# Redesigning a minibinder for the TRAF5 MATH domain

Our target is the MATH domain of human TNF receptor-associated factor 5 (TRAF5).

Target sequence: NGKLIWKVTDYKMKKREAVDGHTVSIFSQSFYTSRCGYRLCARAYLNGDGSGRGSHLSLYFVVMRGEFDSLLQWPFRQRVTLMLLDQSGKKNIMETFKPDPNSSSFKRPDGEMNIASGCPRFVAHSVLENAKNAYIKDDTLFLKVAV

Starting binder: NKFVDAFIKFLEKMLTRDQLAVLKKNEKEIRKLIKDFDKSGATVKDGLKLLDKIYDIVDPDGLFKKDLKYIKKTFKKALGKLGKGKDSFIKAYQ

Structure prediction before any mutation:
Amino acid sequence: NGKLIWKVTDYKMKKREAVDGHTVSIFSQSFYTSRCGYRLCARAYLNGDGSGRGSHLSLYFVVMRGEFDSLLQWPFRQRVTLMLLDQSGKKNIMETFKPDPNSSSFKRPDGEMNIASGCPRFVAHSVLENAKNAYIKDDTLFLKVAV
Amino acid sequence: NKFVDAFIKFLEKMLTRDQLAVLKKNEKEIRKLIKDFDKSGATVKDGLKLLDKIYDIVDPDGLFKKDLKYIKKTFKKALGKLGKGKDSFIKAYQ
């Protein structure tokens, strides 16, 4: 709770599907920031979005409509950390966001999901896919969202 | 207009999928802003201000302000790649 570790299997195939335009992005399972908190998920573009298209993995988080929204403070204001986990335990890649209270991404959702926020240039393919790094092992990488 | 088209292609490479949808909805307005900049003989500094104006249209909630800084840096490099001016930018994005 308050954390999601997202296991992304079949990286080569999913990257190929993103490059081909068949499945350009993928979503994690949703999670709650606390027992009665906000509902979030992650969204990843394995072949990148925006300025990161073709060169980076883009990583976003999404505020979703949740069961407790009427009892919570809005807009969502909690800091969010997006991470790519180093499977050797050396050095995770991370970016921390302070939500902008004027952004529609952080309002109380009026549909299933708000607009995603995050990093179009989260990690370069040259870093992610480097055989000397341990971000991908057994065609699998781990992304994390911490609130 | 070659410069306007090159600028649009630059934006298409730099903007997120959601931002591109907003660009399409506002393409006439955005093309006019680029055209007006192109005709004025404007400086690099004015081009950065143009990017601010366009970004206010395509990212009104300020979701990707860090990415705008990167976009500005890339724009500056493209203008100076072969010397100053529009020709180097057109060459990079045509």
């Amino acid at each position: 709770n308050g954390k999601l570790i997202w296991k992304v299997t079949d990286y080569k195939m999913k990257k190929r599907e993103a490059v081909d335009g068949h499945t350009v992005s993928i979503f994690s399972q949703s999670f709650y920031t606390s027992r009665c908190g906000y509902r979030l998920c992650a969204r990843a573009y394995l072949n990148g979005d925006g300025s990161g298209r073709g060169s980076h993995l883009s990583l976003y988080f999404v505020v979703m409509r949740g069961e407790f929204d009427s009892l919570l403070q809005w807009p969502f204001r909690q800091r969010v950390t997006l991470m790519l986990l180093d499977q050797s335990g050396k050095k995770n890649i991370m970016e921390t966001f302070k939500p902008d209270p004027n952004s529609s991404s952080f309002k109380r959702p009026d549909g299933e999901m708000n607009i995603a926020s995050g990093c179009p240039r989260f990690v370069a393919h040259s870093v992610l896919e480097n055989a000397k790094n341990a971000y991908i092992k057994d065609d699998t990488l781990f992304l994390k969202v911490a609130v | 207009n070659k410069f306007v088209d090159a600028f649009i292609k630059f934006l298409e490479k730099m903007l997120t999928r959601d931002q591109l949808a907003v660009l399409k909805k506002n393409e006439k307005e955005i093309r006019k802003l680029i055209k007006d900049f192109d005709k004025s003989g404007a400086t690099v500094k004015d081009g950065l201000k143009l990017l601010d104006k366009i970004y206010d249209i395509v990212d009104p909630d300020g979701l990707f302000k860090k990415d705008l800084k990167y976009i500005k840096k890339t724009f500056k490099k493209a203008l100076g790649k072969l010397g100053k001016g529009k020709d180097s930018f057109i060459k990079a994005y045509q």

Every structure and binding effect here is a computed estimate that experiments would still have to confirm.

## Arginine 17 to glutamate, aspartate 61 to asparagine

We begin with the binder's Arg17, in helix 2, and Asp61, in a loop. The starting design has no reliable placement, so we cannot say what they touch. Through these changes, predicted affinity rises, and we keep both.

Glu17 forms a salt bridge with target Arg43, rests against and hydrogen-bonds to target Tyr45, and makes a backbone hydrogen bond with target Asp49. Asn61 touches target Ser103 and hydrogen-bonds to neighbouring Ser104. An acid plausibly suits Arg43 better than another arginine does, though this mutant cannot separate the changes.

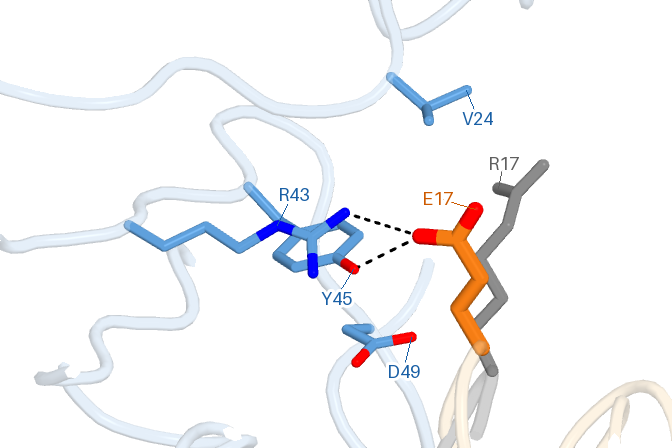
Arginine 17 to glutamate, with the old side chain gray, the new one orange, and target Val24, Arg43, Tyr45 and Asp49 blue. Here and below, any dashes link polar atoms that lie close in one sampled model; the text goes by what most predictions agree on, which may be fewer bonds.

## Threonine 16 to leucine

Next door, the binder's loop residue Thr16 lies against target Asp49 and Gly50. With leucine here, the interaction is predicted to be disfavoured, so threonine stays.

Leu16 keeps Asp49 but trades Gly50 for target Pro120, and binder Glu12 loses its backbone bond with target Arg53. The larger, greasier side chain may shift this stretch of chain.

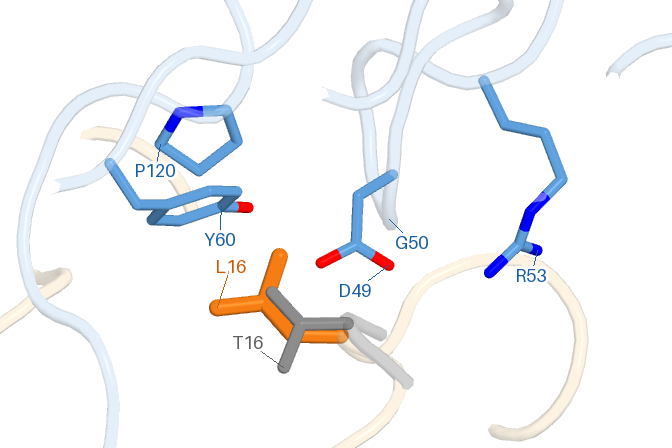
Threonine 16 to leucine, near target Asp49, Gly50 and Pro120.

## Asparagine 61 to histidine, aspartate 67 to serine

Binder Asn61 meets target Ser103 and Ser104, while Asp67, in helix 4, hydrogen-bonds to target Ser51 and touches target Pro120. These changes render the binder less potent in predicted binding than the best design so far.

The mutant finds no dependable pose. Disturbed hydrogen bonds could be responsible, but we cannot tell at which position.

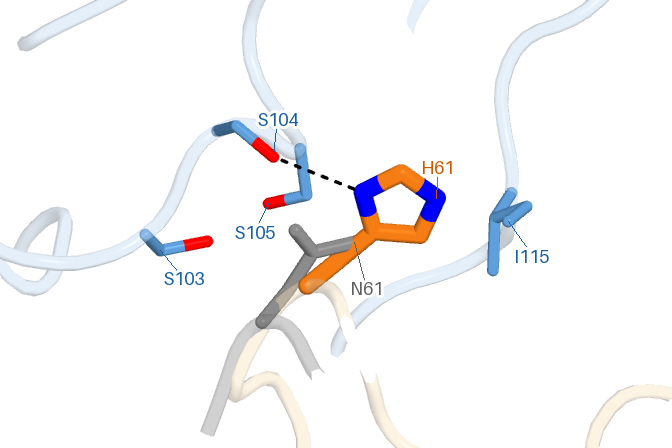
Asparagine 61 to histidine, beside target Ser103, Ser104 and Ile115.

## Glutamate 17 to arginine, tyrosine 70 to phenylalanine

Binder Glu17 pairs with target Arg43, and Tyr70, in helix 4, leans on target Ser51 and Arg121. After these changes, we expect a loss in affinity relative to the best design so far.

Again the placement is uncertain. Restoring arginine probably turns attraction to Arg43 into repulsion, although the missing tyrosine hydroxyl may also matter.

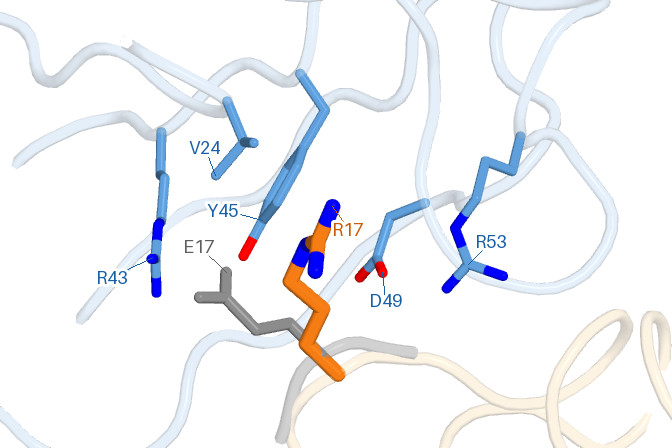
Glutamate 17 to arginine, with target Arg43, Tyr45 and Arg53.

## Glutamate 12 to tryptophan, leucine 63 to tyrosine

In binder helix 1, Glu12 makes a backbone bond with target Arg53; in a binder loop, Leu63 touches target Ser105. This mutant's predicted binding roughly parallels the best design so far, and we adopt neither change.

Trp12 keeps the backbone bond. Tyr63 reaches target Ser103, Ser104 and Ile115, hydrogen-bonding to Ser104, while binder Asn61 slips off Ser103. Gains and losses may cancel.

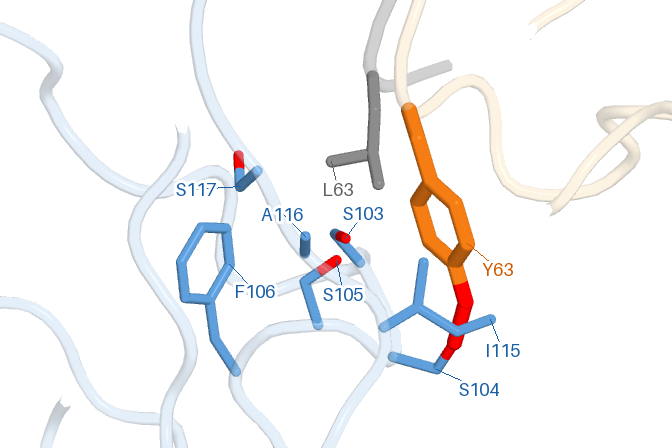
Leucine 63 to tyrosine, among target Ser103, Ser104 and Ile115.

## Threonine 16 to glycine

Now we take binder Thr16, which rests on target Asp49 and Gly50, down to glycine. Predicted binding is impaired.

Gly16 only grazes those residues, and binder Phe64 comes away from target Tyr60 and Pro120. Threonine probably supplies both packing and a restraint on the loop that flexible glycine lacks.

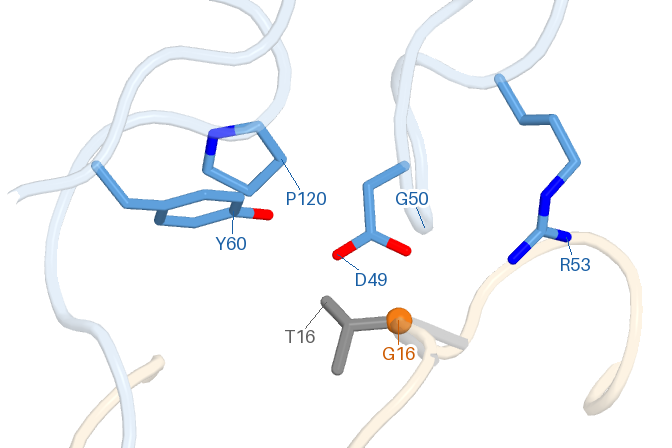
Threonine 16 to glycine, near target Asp49, Gly50 and Arg53.

## Glutamate 17 to arginine, leucine 63 to alanine

Recall that binder Glu17 pairs with target Arg43 and binder Leu63 touches target Ser105. With both modified, computed affinity falls.

This time we can see Arg17 close to Arg43, positive against positive, with the bond to target Tyr45 gone. Ala63 touches target Ser117. Repulsion is a likely cause, though neither change is isolated here.

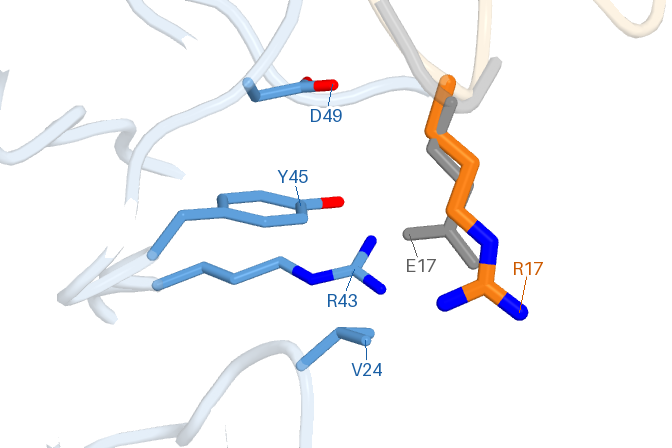
Glutamate 17 to arginine, beside target Arg43, Tyr45 and Asp49.

## Methionine 14 to aspartate, threonine 16 to leucine

Binder Met14, in helix 1, bonds backbone to backbone with target Ser51, and Thr16 sits on target Asp49 and Gly50. In this mutant, the modelled interaction is strongly disfavoured.

No trustworthy pose emerges. Leucine was already unfavourable alone; aspartate may add to the cost by destabilising the helix or bringing negative charge near Asp49.

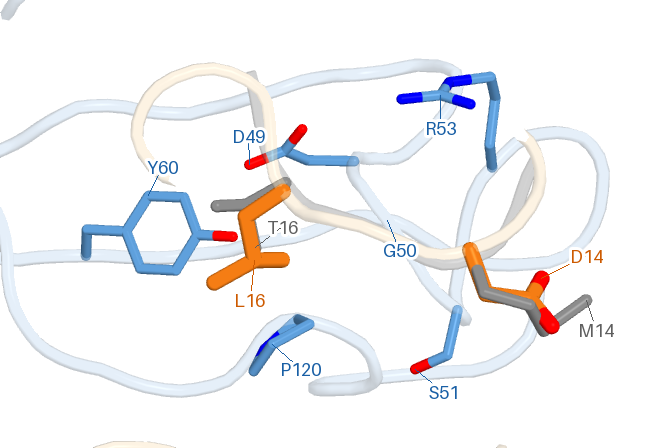
Methionine 14 to aspartate and threonine 16 to leucine, with target Asp49, Gly50 and Ser51.

## Glutamate 17 to aspartate, tyrosine 70 to leucine

Here we shorten the binder's acid facing target Arg43 and replace its ring against target Ser51 and Arg121. The pair renders the binder less potent in predicted binding.

Asp17 keeps target Tyr45, but pairs with target Arg53 in place of Arg43 and sits near the like charge of target Asp49. Leu70 retains tyrosine's partners. Reach may therefore matter as well as charge at position 17, although leucine could share the blame.

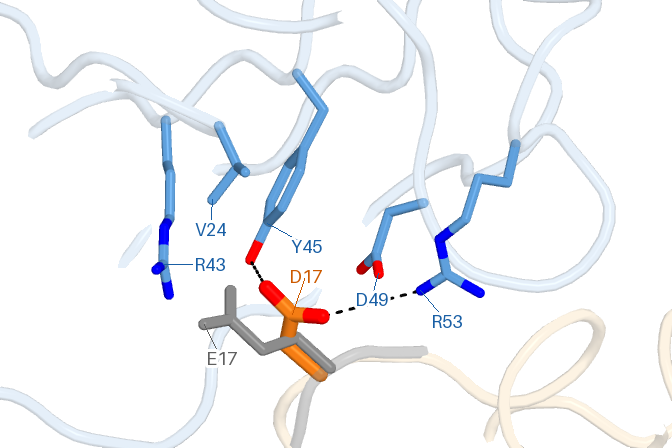
Glutamate 17 to aspartate, among target Arg43, Tyr45, Asp49 and Arg53.

## Glutamate 12 to glutamine

What about neutralising binder Glu12, with its backbone bond to target Arg53? After this change, we expect near parity in affinity with the best design so far, and glutamate stays.

The bond survives, as it did with tryptophan, and binder Tyr70 gains a hydrogen bond to target Arg121. The side chain at position 12 seems to matter little.

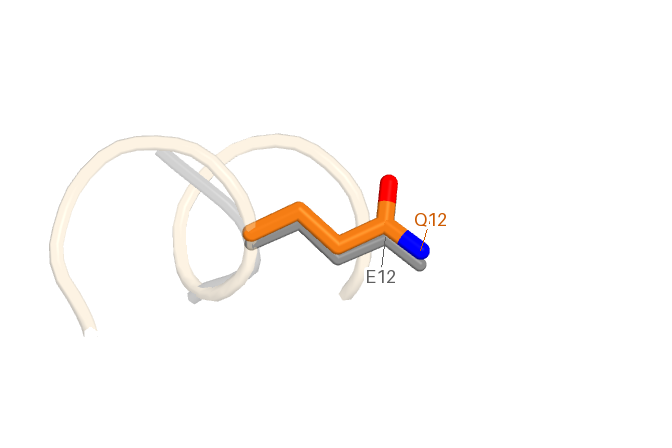
Glutamate 12 to glutamine, with no target residue close enough to draw.

## Asparagine 61 to aspartate, leucine 79 to phenylalanine

Binder Asn61 touches target Ser103 and bonds to Ser104; Leu79, in binder helix 4, has no lasting target contact. This mutant's predicted binding outperforms the best design so far, and we carry both changes forward.

Asp61, our starting residue, keeps those contacts and adds a bond to the Ser104 backbone. A carboxylate is a good acceptor for a backbone amide, which may explain the gain. Phe79 stays off the target but could help the binder's own packing. The return of aspartate also suggests that Glu17 drove our first gain.

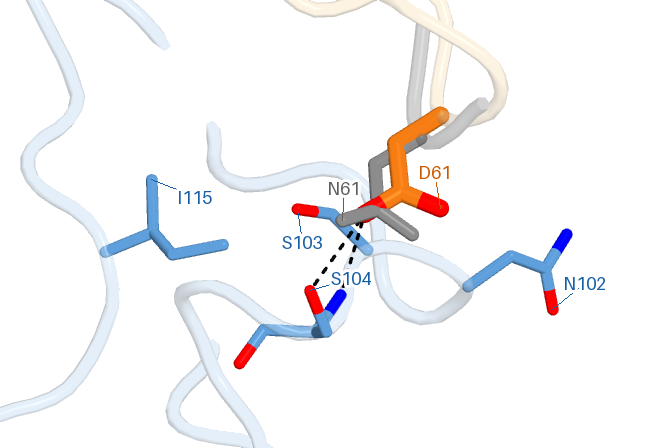
Asparagine 61 to aspartate, beside target Asn102, Ser103 and Ser104.

## Threonine 16 to glutamate, aspartate 67 to methionine

Binder Thr16 still lies on target Asp49 and Gly50, while binder Asp67 bonds to target Ser51, including its backbone, and touches target Pro120. Under these changes, predicted binding is severely impaired.

The binder can no longer be placed with confidence. Glutamate may repel Asp49, and methionine is unlikely to replace aspartate's hydrogen bonds.

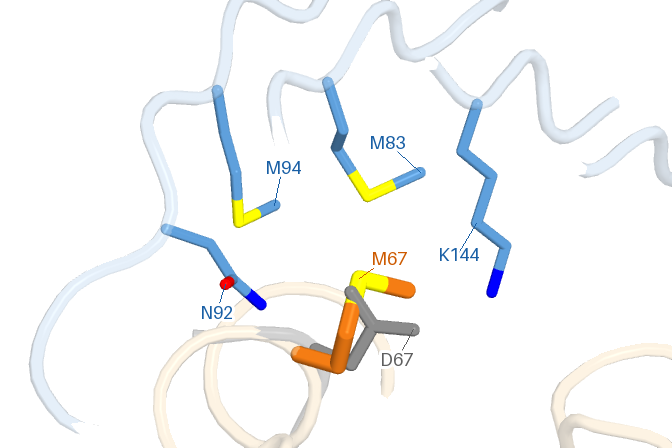
Aspartate 67 to methionine, with the old binder laid onto the new pose near target Met83, Asn92, Met94 and Lys144.

## Leucine 63 to alanine

By now, binder Leu63 merely brushes the target around Ser103, Phe106 and Ser117. Through the change to alanine, predicted affinity rises, and we keep it.

Ala63 makes a backbone bond with target Ser117. Binder Asp61 and Gly62 gain backbone bonds with target Ser103, and Asp61 rearranges its bonding to target Ser104. A small side chain probably lets the loop settle closer. This also points to Arg17 as the trouble in the earlier mutant containing Ala63.

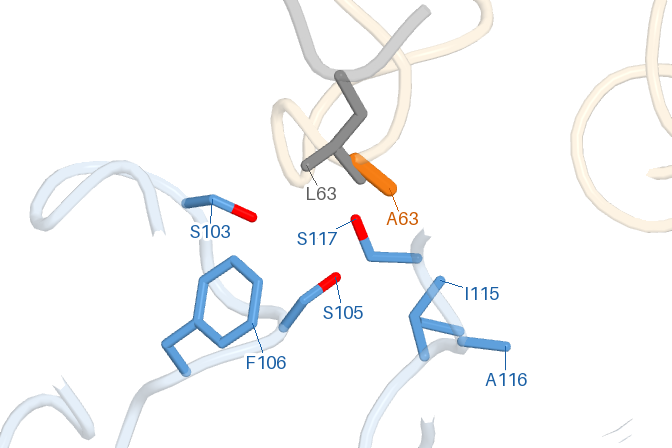
Leucine 63 to alanine, near target Ser103, Phe106 and Ser117.

## Lysine 65 to arginine

Binder Lys65, in helix 4, forms a salt bridge with target Asp100. With arginine, the interaction is predicted to be disfavoured.

Arg65 holds no consistent target contact, and binder Gly62 loses its bond with target Ser103. The charge is unchanged, so lysine's shape apparently fits better.

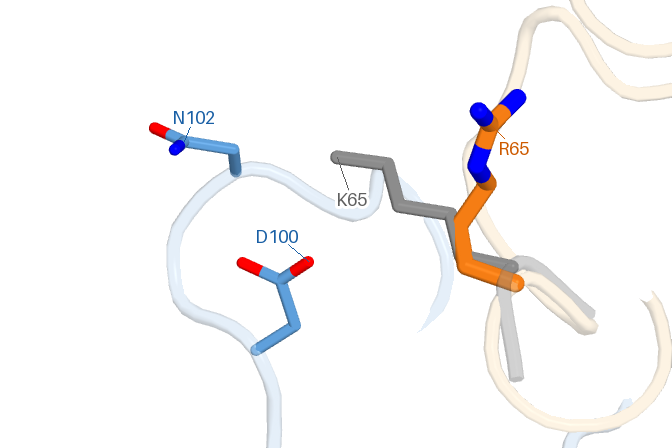
Lysine 65 to arginine, with target Asp100 and Asn102.

## Lysine 13 to threonine, tyrosine 70 to tryptophan

Binder Lys13, in helix 1, skims target Gly50, Ser51 and Arg53, while Tyr70 rests on target Ser51 and Arg121. These changes leave the binder less potent in modelled binding.

Both new residues keep the same neighbours, but binder Gly62 and Ala63 lose their backbone bonds to the target. Either change might have nudged the binder out of position.

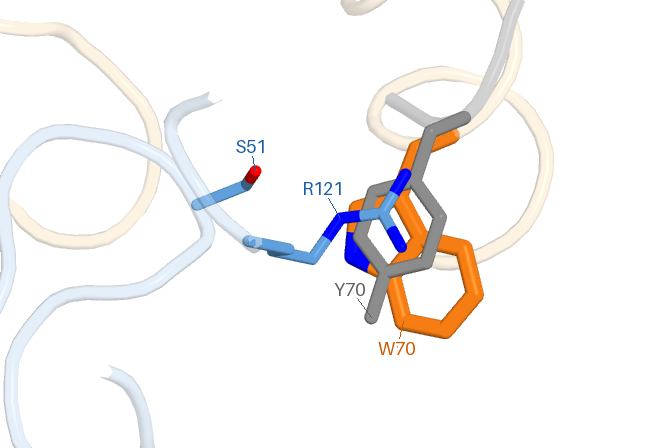
Tyrosine 70 to tryptophan, beside target Ser51 and Arg121.

## Alanine 63 to tyrosine

We return to binder Ala63 and its backbone bond with target Ser117. After the change to tyrosine, we expect a large loss in affinity relative to the best design so far.

Tyr63 reaches target Phe106 and hydrogen-bonds to target Ser117 and Gly118. Yet the backbone bonds that binder Asp61 and Gly62 gained with alanine disappear. Tyrosine looked comparable to leucine in an earlier double mutant, so both may be too bulky for the closer fit.

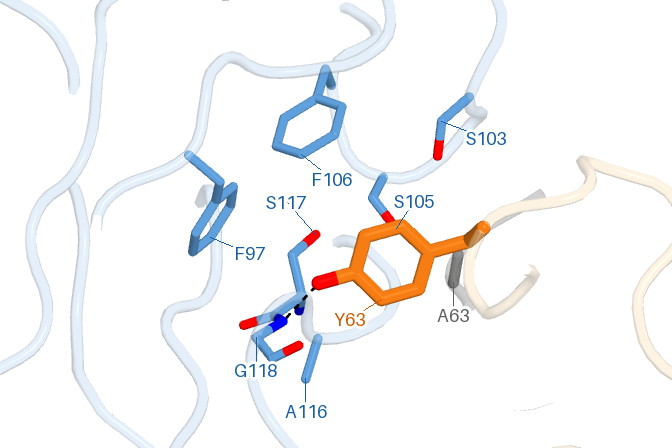
Alanine 63 to tyrosine, among target Phe106, Ser117 and Gly118.

## Glutamate 17 to proline, phenylalanine 64 to tyrosine

Binder Glu17 engages target Arg43, Tyr45 and Asp49; the binder's loop residue Phe64 nestles against target Tyr60, Ser117 and Pro120. This mutant's predicted binding falls far short of the best design so far.

Its pose is unresolved. Proline removes both the charge and the backbone amide hydrogen, a plausible cost, but the added hydroxyl at position 64 may hurt too.

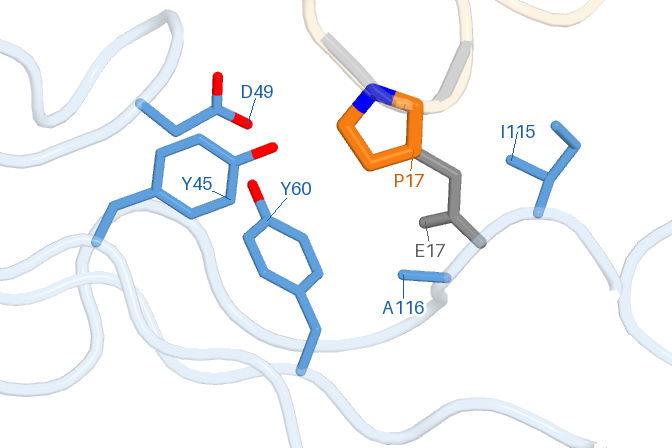
Glutamate 17 to proline, with the old binder laid onto the new pose near target Tyr45, Asp49 and Tyr60.

## Aspartate 18 to glutamate, phenylalanine 64 to tyrosine

Binder Asp18, in helix 2, hardly reaches target Arg43 and Ile115, and Phe64 sits against target Tyr60, Ser117 and Pro120. Under these changes, computed binding is greatly impaired.

Glu18 gains a salt bridge with Arg43, and Tyr64 bonds to the backbone of target Ala116. However, binder Met14 and Asp61 lose their backbone pairings with the target. Tyr64 is common to this large loss and the previous one, making its hydroxyl a suspect, though unproven.

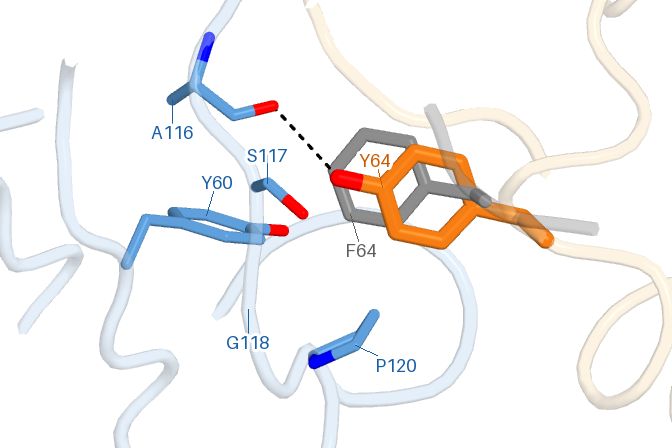
Phenylalanine 64 to tyrosine, near target Tyr60, Ala116 and Pro120.

## Threonine 16 to arginine, phenylalanine 64 to tryptophan

Now we enlarge binder Thr16, on target Asp49 and Gly50, and binder Phe64, on target Tyr60, Ser117 and Pro120. Through these changes, predicted affinity falls sharply.

Trp64 moves to target Ile115 and Ala116, Arg16 touches Asp49 and Tyr60, and binder Asp61 loses its hydrogen bonds with target Ser103 and Ser104. Crowding is a likely explanation, from either change or both.

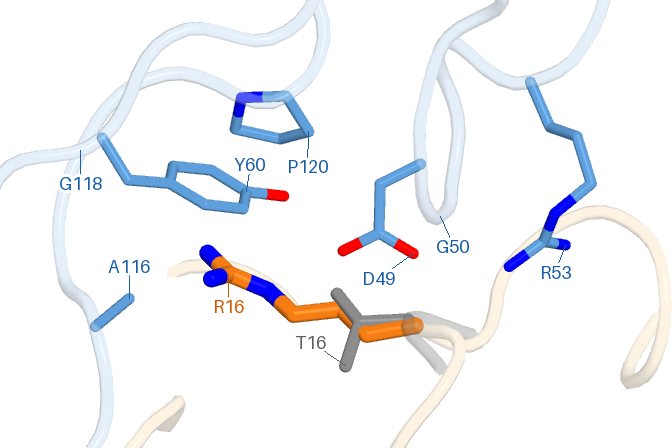
Threonine 16 to arginine, with target Asp49, Tyr60 and Pro120.

## The resulting design and what the target wants

Our best design overall carries arginine 17 to glutamate, leucine 63 to alanine and leucine 79 to phenylalanine, with position 61 back at aspartate. It is predicted to bind far better than the start, with moderate confidence in the interface.

Final binder: NKFVDAFIKFLEKMLTEDQLAVLKKNEKEIRKLIKDFDKSGATVKDGLKLLDKIYDIVDPDGAFKKDLKYIKKTFKKAFGKLGKGKDSFIKAYQ

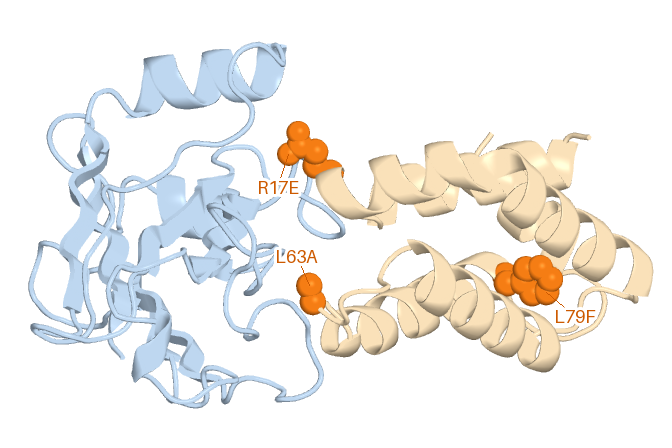
The final complex, with the target pale blue, the binder pale orange and side chains that differ from the start as orange spheres.

So what do the predictions favour? Along the target's loop from Asp49 to Arg53, they favour backbone bonding by binder residues 12, 14 and 15, followed by a compact threonine at 16. Position 17 appears to need an acid long enough to reach target Arg43 while engaging target Tyr45.

In the binder's other contact loop, they favour aspartate at 61 against target Ser103 and Ser104, small residues at 62 and 63, and phenylalanine at 64 against target Tyr60 and Pro120. Binder helix 4 adds Lys65 for target Asp100, and Asp67 and Tyr70 for target Ser51 and Arg121. The evidence at 61, 64, 67 and 70 comes only from paired changes, so hold it more loosely.

The predictions argue against positive charge at 17, glycine or larger residues at 16, arginine at 65, and added bulk at 63 or 64. Above all, they caution against buying new side-chain contacts at the price of backbone hydrogen bonds.